# Design review: a minibinder against a bacterial NUDIX domain protein

The target is a bacterial NUDIX domain-containing protein. Its site is a largely aromatic surface of helices and loops beside an exposed strand edge, with several arginines around the rim.

Target sequence: MGNSPDPQEEAAFVESRGFRPQLFVPAGGRSPRPHDAVAALLVHEDGSYIMQLRDSKPEIFYPGHWGCFGGAVDSGETAEDALRRELREEIQFDMTGATRFTRFDFDFSPLGYSKVYRVYFEVKVSDAAFRRFVLREGADVQAFRGDKLLVTRRVTPYDAFAVWMHMSRPQSLSNPLGL

Starting design, a 66-residue minibinder: MLDFDLLKKIGKRRLAIYLDFLSIIKYFDGFSMKNIMKGLQELLKEIEDDDDDDDDDDDFFDRFRR

Backbone model:
């Protein structure tokens, strides 16, 4: 099995795969500038994940894909404050609370950019609140059962990965459908 | 902990993209990178008999991988 290697061996294994810039930059397109970011795992009261269909713009990552609501963390802003601002701007939703779930640290240095993070917060959403969303950014909004989202075409790989981790994680019952 | 059975139906190409995606993540909180990599590799091996020319599942990624 080999299930006991130290963290340095684990990091070396990950590094051996190499960087695949085509995962983030469309063929023949411009490279968007990565930023520190925040994302919401918006969990509807029935356990579905509420996702944004990203605009078909060449200047954003994964245009035309389903992904989490969120955005860049501005200078001087906490990640939670950035998320509150982004949810208000994108869907006119007033976030009253959020539970930090995980953080991904990305290395974009092969594209000439610094390392950035993406922090995921779990945000519970009542059906009443979901019905009041006003979509101000993105082409569409839809709730997905998690198992259906994972097989849905055109989902950003990082947000699909985060949803899979959230569905898999044992919870202290803050999300009873989070498995 | 991590439920790899949830990923059985996503197809060989998408699993390969997840493995490639892990190459740019240097850390994520609360999860073992090695266990995730090993689990995805084992799952990819289990579905290697699938047709890897299934463009419907990986259409967008094929365009960006070229």
């Amino acid at each position: 099995m080999g299930n006991s290697p130290d963290p340095q061996e684990e990091a070396a294994f990950v590094e051996s795969r190499g960087f695949r810039p085509q995962l983030f930059v469309p063929a023949g397109g411009r490279s968007p500038r990565p930023h520190d970011a925040v994302a919401a795992l918006l969990v509807h009261e029935d356990g579905s994940y509420i996702m944004q269909l990203r605009d078909s713009k060449p200047e954003i990552f994964y245009p035309g894909h389903w992904g989490c609501f969120g955005g860049a963390v501005d200078s001087g802003e906490t990640a939670e404050d950035a998320l509150r601002r982004e949810l208000r701007e994108e869907i006119q939703f007033d976030m009253t609370g959020a539970t930090r779930f995980t953080r991904f640290d990305f290395d974009f240095s092969p594209l000439g950019y610094s390392k950035v993070y993406r922090v995921y917060f779990e945000v519970k959403v009542s059906d009443a609140a979901f019905r009041r969303f006003v979509l101000r950014e993105g082409a569409d909004v839809q709730a997905f059962r998690g198992d259906k989202l994972l097989v849905t075409r055109r989902v950003t790989p990082y947000d699909a990965f985060a949803v899979w981790m959230h569905m898999s994680r044992p919870q202290s019952l803050s999300n009873p459908l989070g498995l | 902990m991590l439920d790899f059975d949830l990923l059985k139906k996503i197809g060989k190409r998408r699993l390969a993209i997840y493995l490639d995606f892990l190459s740019i993540i240097k850390y994520f909180d609360g999860f073992s990178m090695k266990n995730i990599m090993k689990g995805l590799q084992e799952l990819l091996k289990e579905i290697e008999d699938d047709d890897d020319d299934d463009d419907d599942d990986d259409d967008f990624f094929d365009r960006f991988r070229r």

All structures and binding outcomes here come from computation, not measurement.

At the start, the binder's N-terminus and first helix gather around the target's Trp164. Its second helix covers the target's Phe24, Phe106, Tyr158 and Phe161, and a short strand pairs with the target's strand at Asp105. A third helix and an acidic tail ending in a fourth helix make further contacts. Substitutions are always in the binder, and each mutant is compared with the baseline, the best design so far.

1. Under F60L + F64I, the predicted affinity hardly moves. In the binder's last helix, Phe60 lies against the target's Tyr62 and His65, and Phe64 against its Gln22, Val25 and Pro26. Neither smaller replacement keeps a steady contact, although binder Ile24 picks up the target's Phe108. The two rings appear to contribute little, and the starting design remains the baseline.

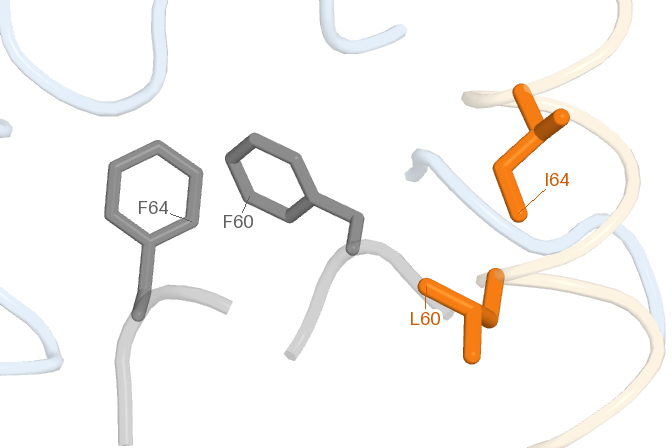
F60L + F64I, with the old binder laid onto the new pose, old side chains gray and new ones orange; target residues, blue in these close-ups, are too distant to be drawn here. Only one of the repeated predictions is pictured each time, with dashes for its possible hydrogen bonds; the discussion ignores those that don't recur across predictions.

2. Once S23A + D29E is introduced, the design is predicted to bind more tightly. Ala23 gives up the serine's hydrogen bond to the backbone of target Gly18. Just past the binder's strand, Glu29 keeps the aspartate's salt bridge to target Arg100 and its backbone bonds, while adding packing against the target's Thr102 and Arg103 and another hydrogen bond to the Arg103 backbone. The longer acid plausibly fits this edge better, though its effect cannot be separated from that of Ala23. Both enter the baseline.

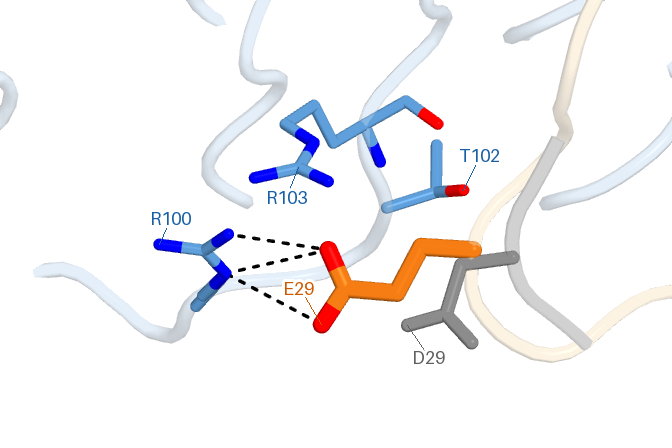
D29E with target Arg100, Thr102 and Arg103.

3. Following L19A + L40A, the binder is expected to hold the target far less tightly. Leu19 in the second helix rests on target Phe13, and Leu40 in the third on target Phe161. Ala19 only grazes the target, Ala40 moves over to Phe13, and the pose shifts. Methyl groups probably cannot fill the space the leucines occupy between these rings. The pair is dropped.

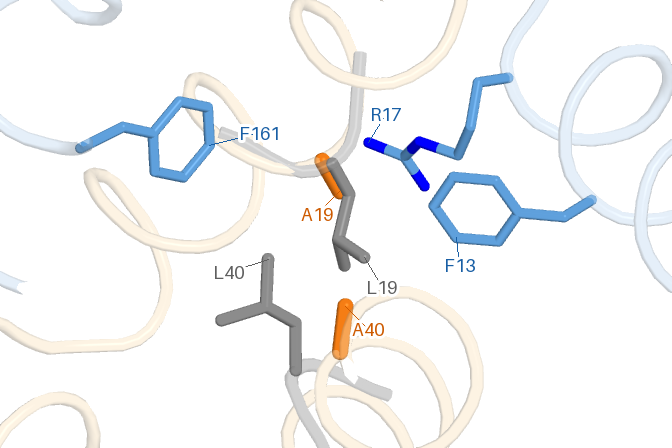
L19A + L40A with target Phe13, Arg17 and Phe161.

4. The modelled interface of L2M + D20Q is far worse than the baseline's. Binder Leu2 sits on the target's Trp164 and Met165, and binder Asp20 forms a salt bridge with target Arg17. Methionine is more flexible than leucine, and glutamine removes the charge. The mutant has no reliable pose from which to judge either change, and neither is kept.

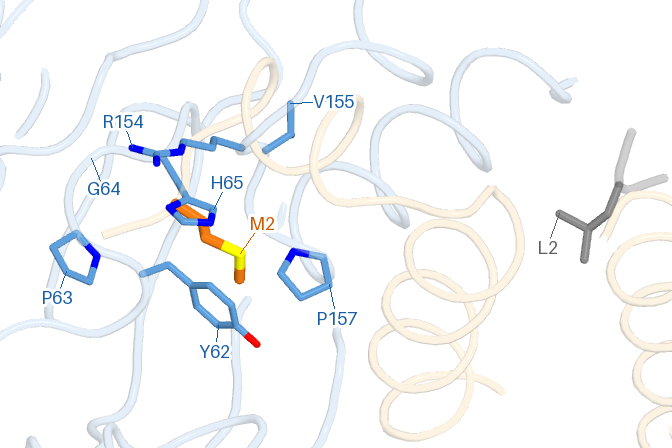
L2M, with the mutant laid onto the earlier pose, shown with target residues including Tyr62, His65, Arg154 and Pro157.

5. Under K34N + F61L, the computed affinity stays about level. Position 34 in the binder's third helix only brushes the target near Glu9, and position 61 has no steady contact before or after. Binder Met37 and Lys38 gain packing and a salt bridge, respectively, with target Glu9, to no evident benefit. The baseline stands.

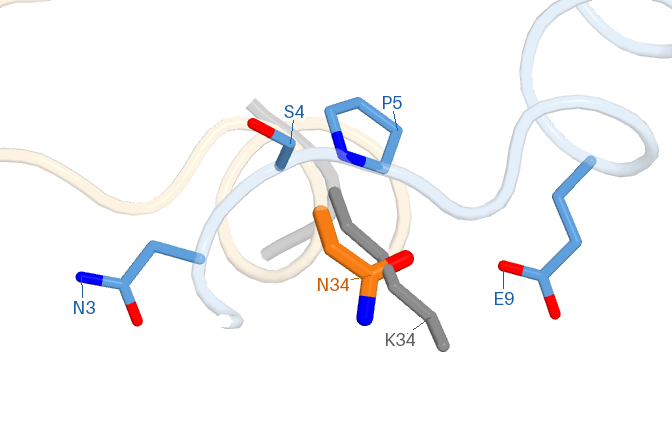
K34N with target Asn3, Ser4, Pro5 and Glu9.

6. With R14I + F60Q introduced, the design becomes a much weaker binder in the prediction. Arg14, at the start of the binder's second helix, hydrogen-bonds to the backbone of the target's Leu150 and Thr152, which an isoleucine side chain cannot do. Phe60 touches target Tyr62 in the baseline, but the mutant has no dependable pose. Since mutant 1 tolerates losing that ring, Arg14 is the likelier loss. Both substitutions are discarded.

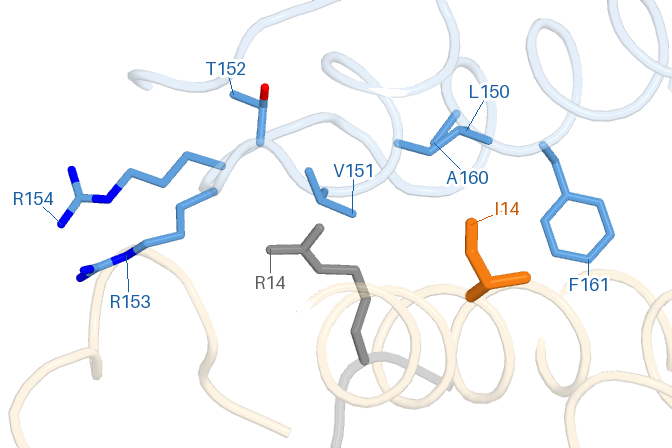
R14I, with the mutant laid onto the earlier pose, near target Leu150, Val151, Thr152 and Arg153.

7. Following L2F + I36Y, predicted binding is far weaker. Binder Phe2 keeps the leucine's contact with target Trp164 but loses Met165. In the third helix, Ile36 only skims the target's Phe161 and Met165, whereas Tyr36 presses on Trp164. The pose shifts, and binder Phe28 loses target Phe161. Two added rings may crowd the space around the tryptophan, and neither is carried forward.

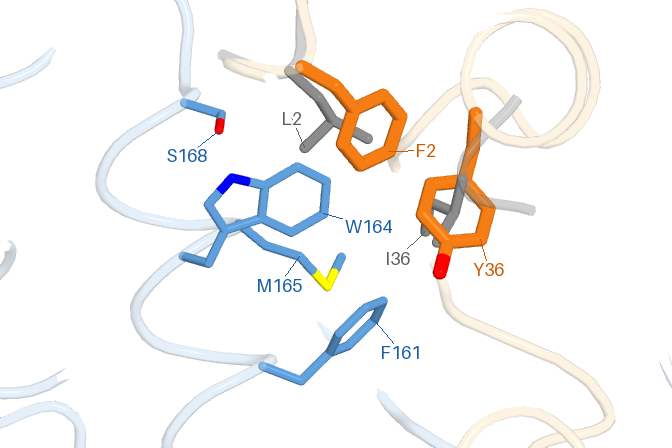
L2F + I36Y with target Phe161, Trp164, Met165 and Ser168.

8. For D20M + F28I, the computed interface falls far below the baseline's. Methionine cannot form binder Asp20's salt bridge to target Arg17, and isoleucine shrinks the strand residue that covers the target's Phe104, Phe161 and Met165. No trustworthy pose emerges. This mutant shares the loss of Asp20 with mutant 4, which casts suspicion on that position without isolating it. The baseline is unchanged.

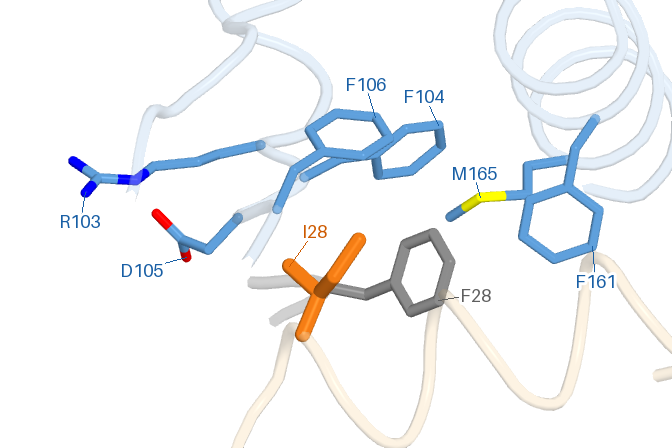
F28I with target residues including Phe104, Phe106, Phe161 and Met165.

9. Under F4S + L22Q, the predicted affinity drops sharply. Binder Phe4 packs against target Trp164, and binder Leu22 against the target's Phe13 and Phe161. Both become polar, and the model cannot place the binder with confidence. Serine and glutamine are probably poor cover for these rings, though their shares of the loss are unknown. The pair is dropped.

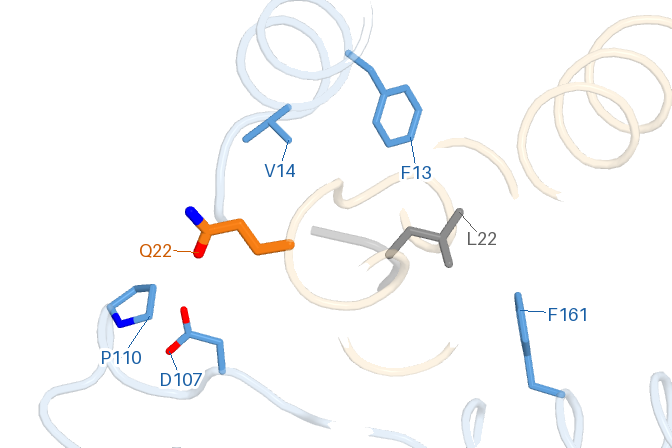
L22Q, with the mutant laid onto the earlier pose, near target residues including Phe13, Val14 and Phe161.

10. Once R14G + R63F is introduced, the binder is predicted to be much weaker. Gly14 loses the arginine's bonds to the backbone of target Leu150 and Thr152, while position 63 goes from a glancing contact to none that lasts. The pose shifts, and the binder's first helix loses contacts with the target's Trp164 and Leu150. Read with mutant 6, this suggests that Arg14 anchors this end of the binder. Neither substitution is kept.

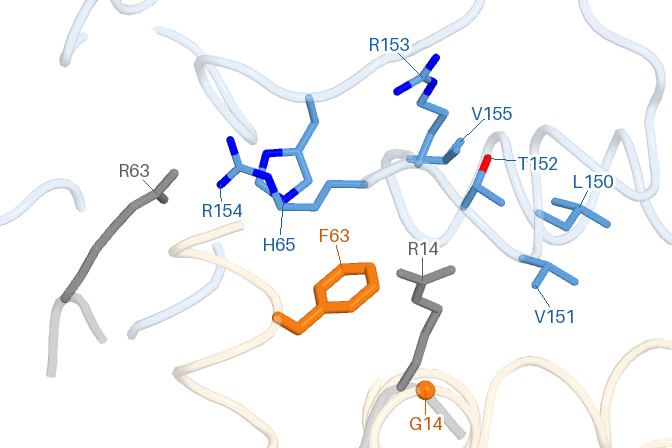
R14G + R63F with target residues including His65, Leu150, Thr152 and Arg154.

11. Following D57F + R63Y, the binder is expected to bind about as tightly as the baseline. Phe57 gives up the tail aspartate's salt bridge to target Arg153, and Tyr63 gains packing on the target's Tyr62, Pro63 and His65. Either the changes cancel or tail contacts count for little. The baseline stays.

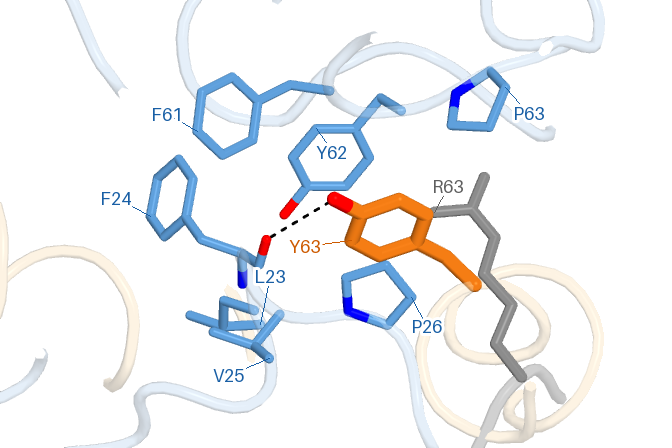
R63Y, with the old binder laid onto the new pose, near target residues including Pro26, Phe61, Tyr62 and Pro63.

12. The modelled interface of I24S + F28I is better than the baseline's. At the end of the binder's second helix, Ser24 keeps the target's Phe19 and Phe24, loses Phe106, Phe108 and a backbone bond to Asp107, and hydrogen-bonds to the backbone of target Arg20. Ile28 keeps target Phe104 and Met165 but leaves Phe161, while binder Phe21 gains both Phe104 and Phe161. The smaller residues may let that ring settle into the aromatic patch. Because F28I is tolerated here, D20M looks the likelier cause in mutant 8. This pair joins the baseline.

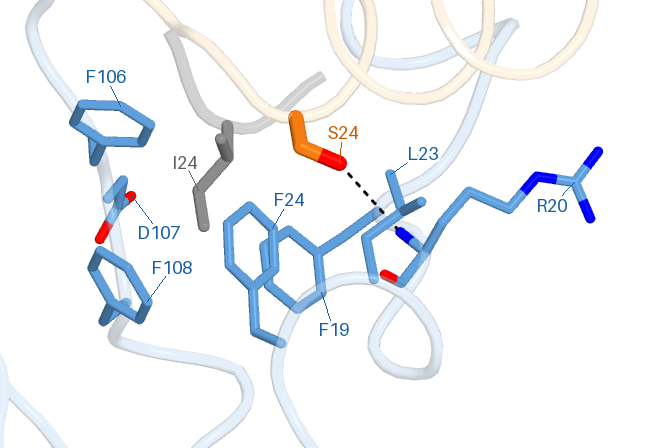
I24S with target residues including Phe19, Arg20, Phe24 and Phe106.

13. Under I10V + I17E, the predicted affinity moves upward. Val10 in the first helix keeps the isoleucine's contact with target Leu150. In the second helix, Ile17 barely reaches target Leu23, whereas Glu17 lies against target Pro157. Binder Ala23 gains a backbone bond with target Arg20, and binder Ser24 gains the target's Pro21 and Leu23. Glu17 forms no salt bridge, so the benefit may come from a reseated helix. Both substitutions are carried forward.

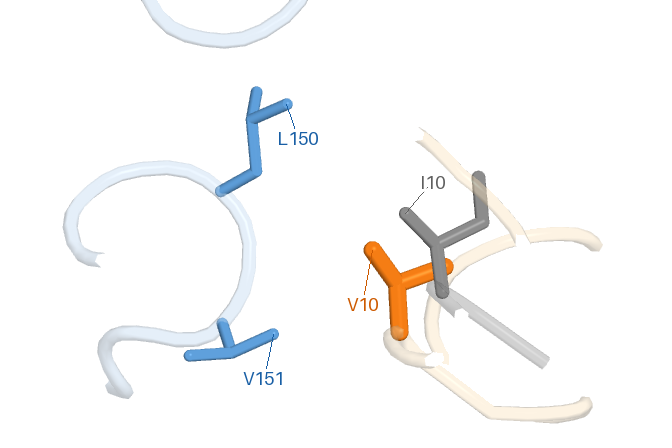
I10V with target Leu150 and Val151.

14. Once L2F + F61L is introduced, the design becomes a weaker binder by prediction. Binder Phe2 keeps the target's Trp164 and Met165 and adds Ser168, and position 61 still has no steady contact. Farther away, binder Leu22 loses a backbone bond to target Arg17, and binder Ser24 loses the target's Pro21 and Leu23. F61L appears harmless in mutant 5, so the bulkier Phe2 is the likelier cause. The baseline stands.

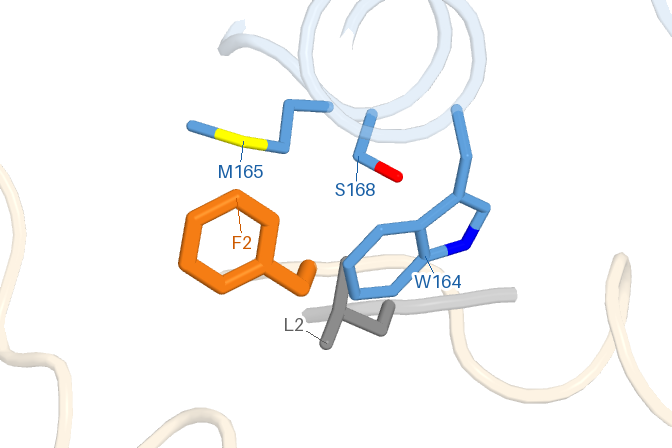
L2F with target Trp164, Met165 and Ser168.

15. Following F31Y + R63Y, expected binding is about as tight as the baseline's. In the loop after the binder's strand, Phe31 touches the target's Met1, Phe101 and Met165, while Tyr31 keeps only Met165. Position 63 has no lasting contact in either form. The lost loop contacts seem dispensable, but the mutant offers no gain and is set aside.

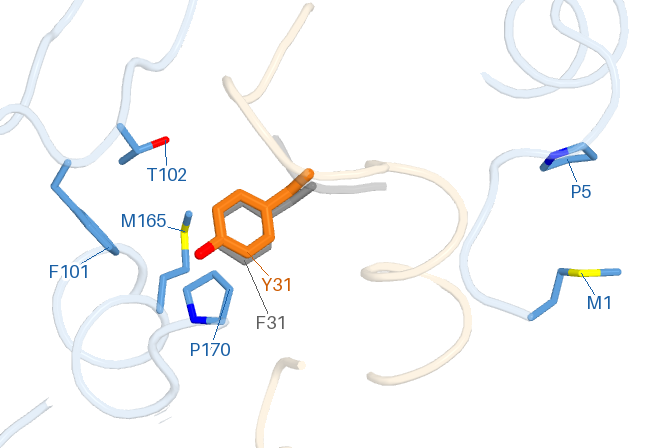
F31Y with target residues including Met1, Phe101 and Met165.

16. For D3N + F21V, the computed interface roughly equals the baseline's. Binder Asn3 keeps the aspartate's backbone bonds to the target's Trp164 and Ser168, so the charge appears unnecessary. Val21 retains target Tyr158 and Phe161 and trades Phe104 and Phe106 for Pro157. Binder Ile25 gains target Phe104, perhaps compensating, and binder Arg14 exchanges the target's Leu150 backbone for that of Arg153 and Val155. A ring at position 21 is apparently not essential. The baseline is retained.

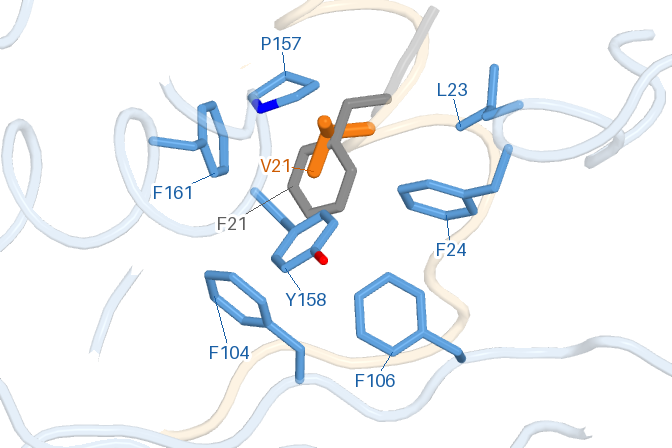
F21V with target residues including Phe104, Phe106, Pro157, Tyr158 and Phe161.

17. Under I25A + R63Y, the predicted affinity moves downward. Just before the binder's strand, Ala25 still touches target Phe106 but loses the isoleucine's backbone bond to target Arg17. Binder Leu22 and Ala23 also lose their backbone bonds, to the target's Arg17 and Arg20 respectively. Position 63 stays out of steady contact, and R63Y appears in two neutral mutants, so the likelier explanation is that isoleucine's bulk holds this turn in place. The pair is dropped.

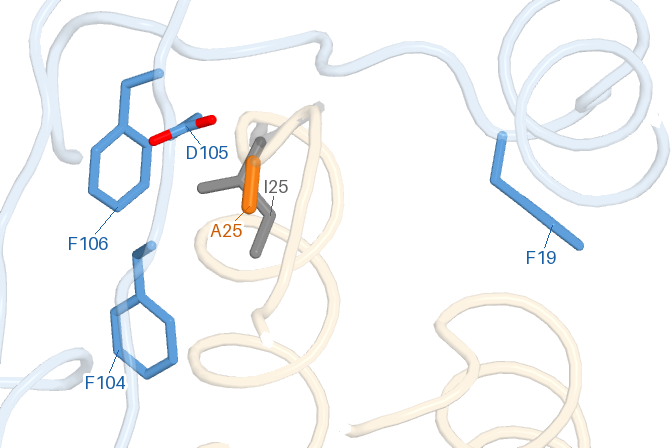
I25A with target Phe19, Phe104, Asp105 and Phe106.

The best design overall is mutant 13, which carries I10V + I17E + S23A + I24S + F28I + D29E. It has a confidently modelled interface and is predicted to bind far better than the start.

Final design: MLDFDLLKKVGKRRLAEYLDFLASIKYIEGFSMKNIMKGLQELLKEIEDDDDDDDDDDDFFDRFRR

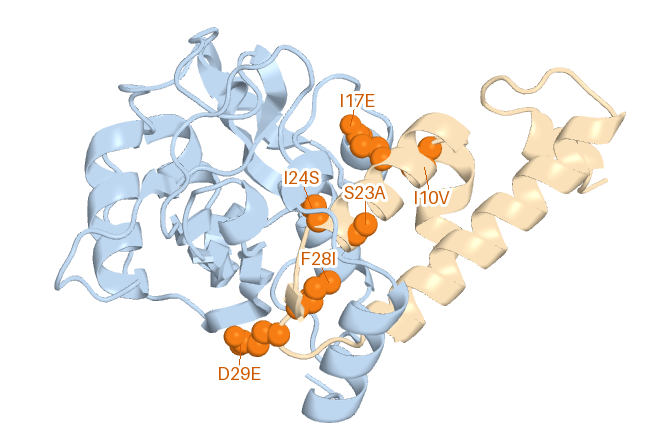
The whole final complex, with the target pale blue, the binder pale orange and side chains that differ from the start as orange spheres.

The predictions favor hydrophobic cover for the target's Trp164, Phe161, Phe13, Phe104 and Phe106. Around Trp164, that means the binder's Leu2, Phe4, Leu6, Leu7 and Ile36. Leu19, Leu22, Ile25 and Leu40 are also best left large and nonpolar, while position 21 accepts phenylalanine or valine and position 28 phenylalanine or isoleucine.

They also favor a few polar features in the binder: arginine at 14 for the target backbone around Thr152, strand pairing from 26 and 27 to target Asp105, and glutamate at 29 facing target Arg100. Asp20 is worth keeping, although its salt bridge is absent from the final model. The best design also has small residues at 23 and 24, close to the target loop around Arg20, with Val10 and Glu17 alongside.

The changes to avoid are added rings near target Trp164, alanine or polar replacements for the packing leucines, alanine at 25, and removal of Arg14 or Asp20. Substitutions in the binder's tail show little predicted return. Because every mutant changes two positions, these preferences for single residues remain inferences.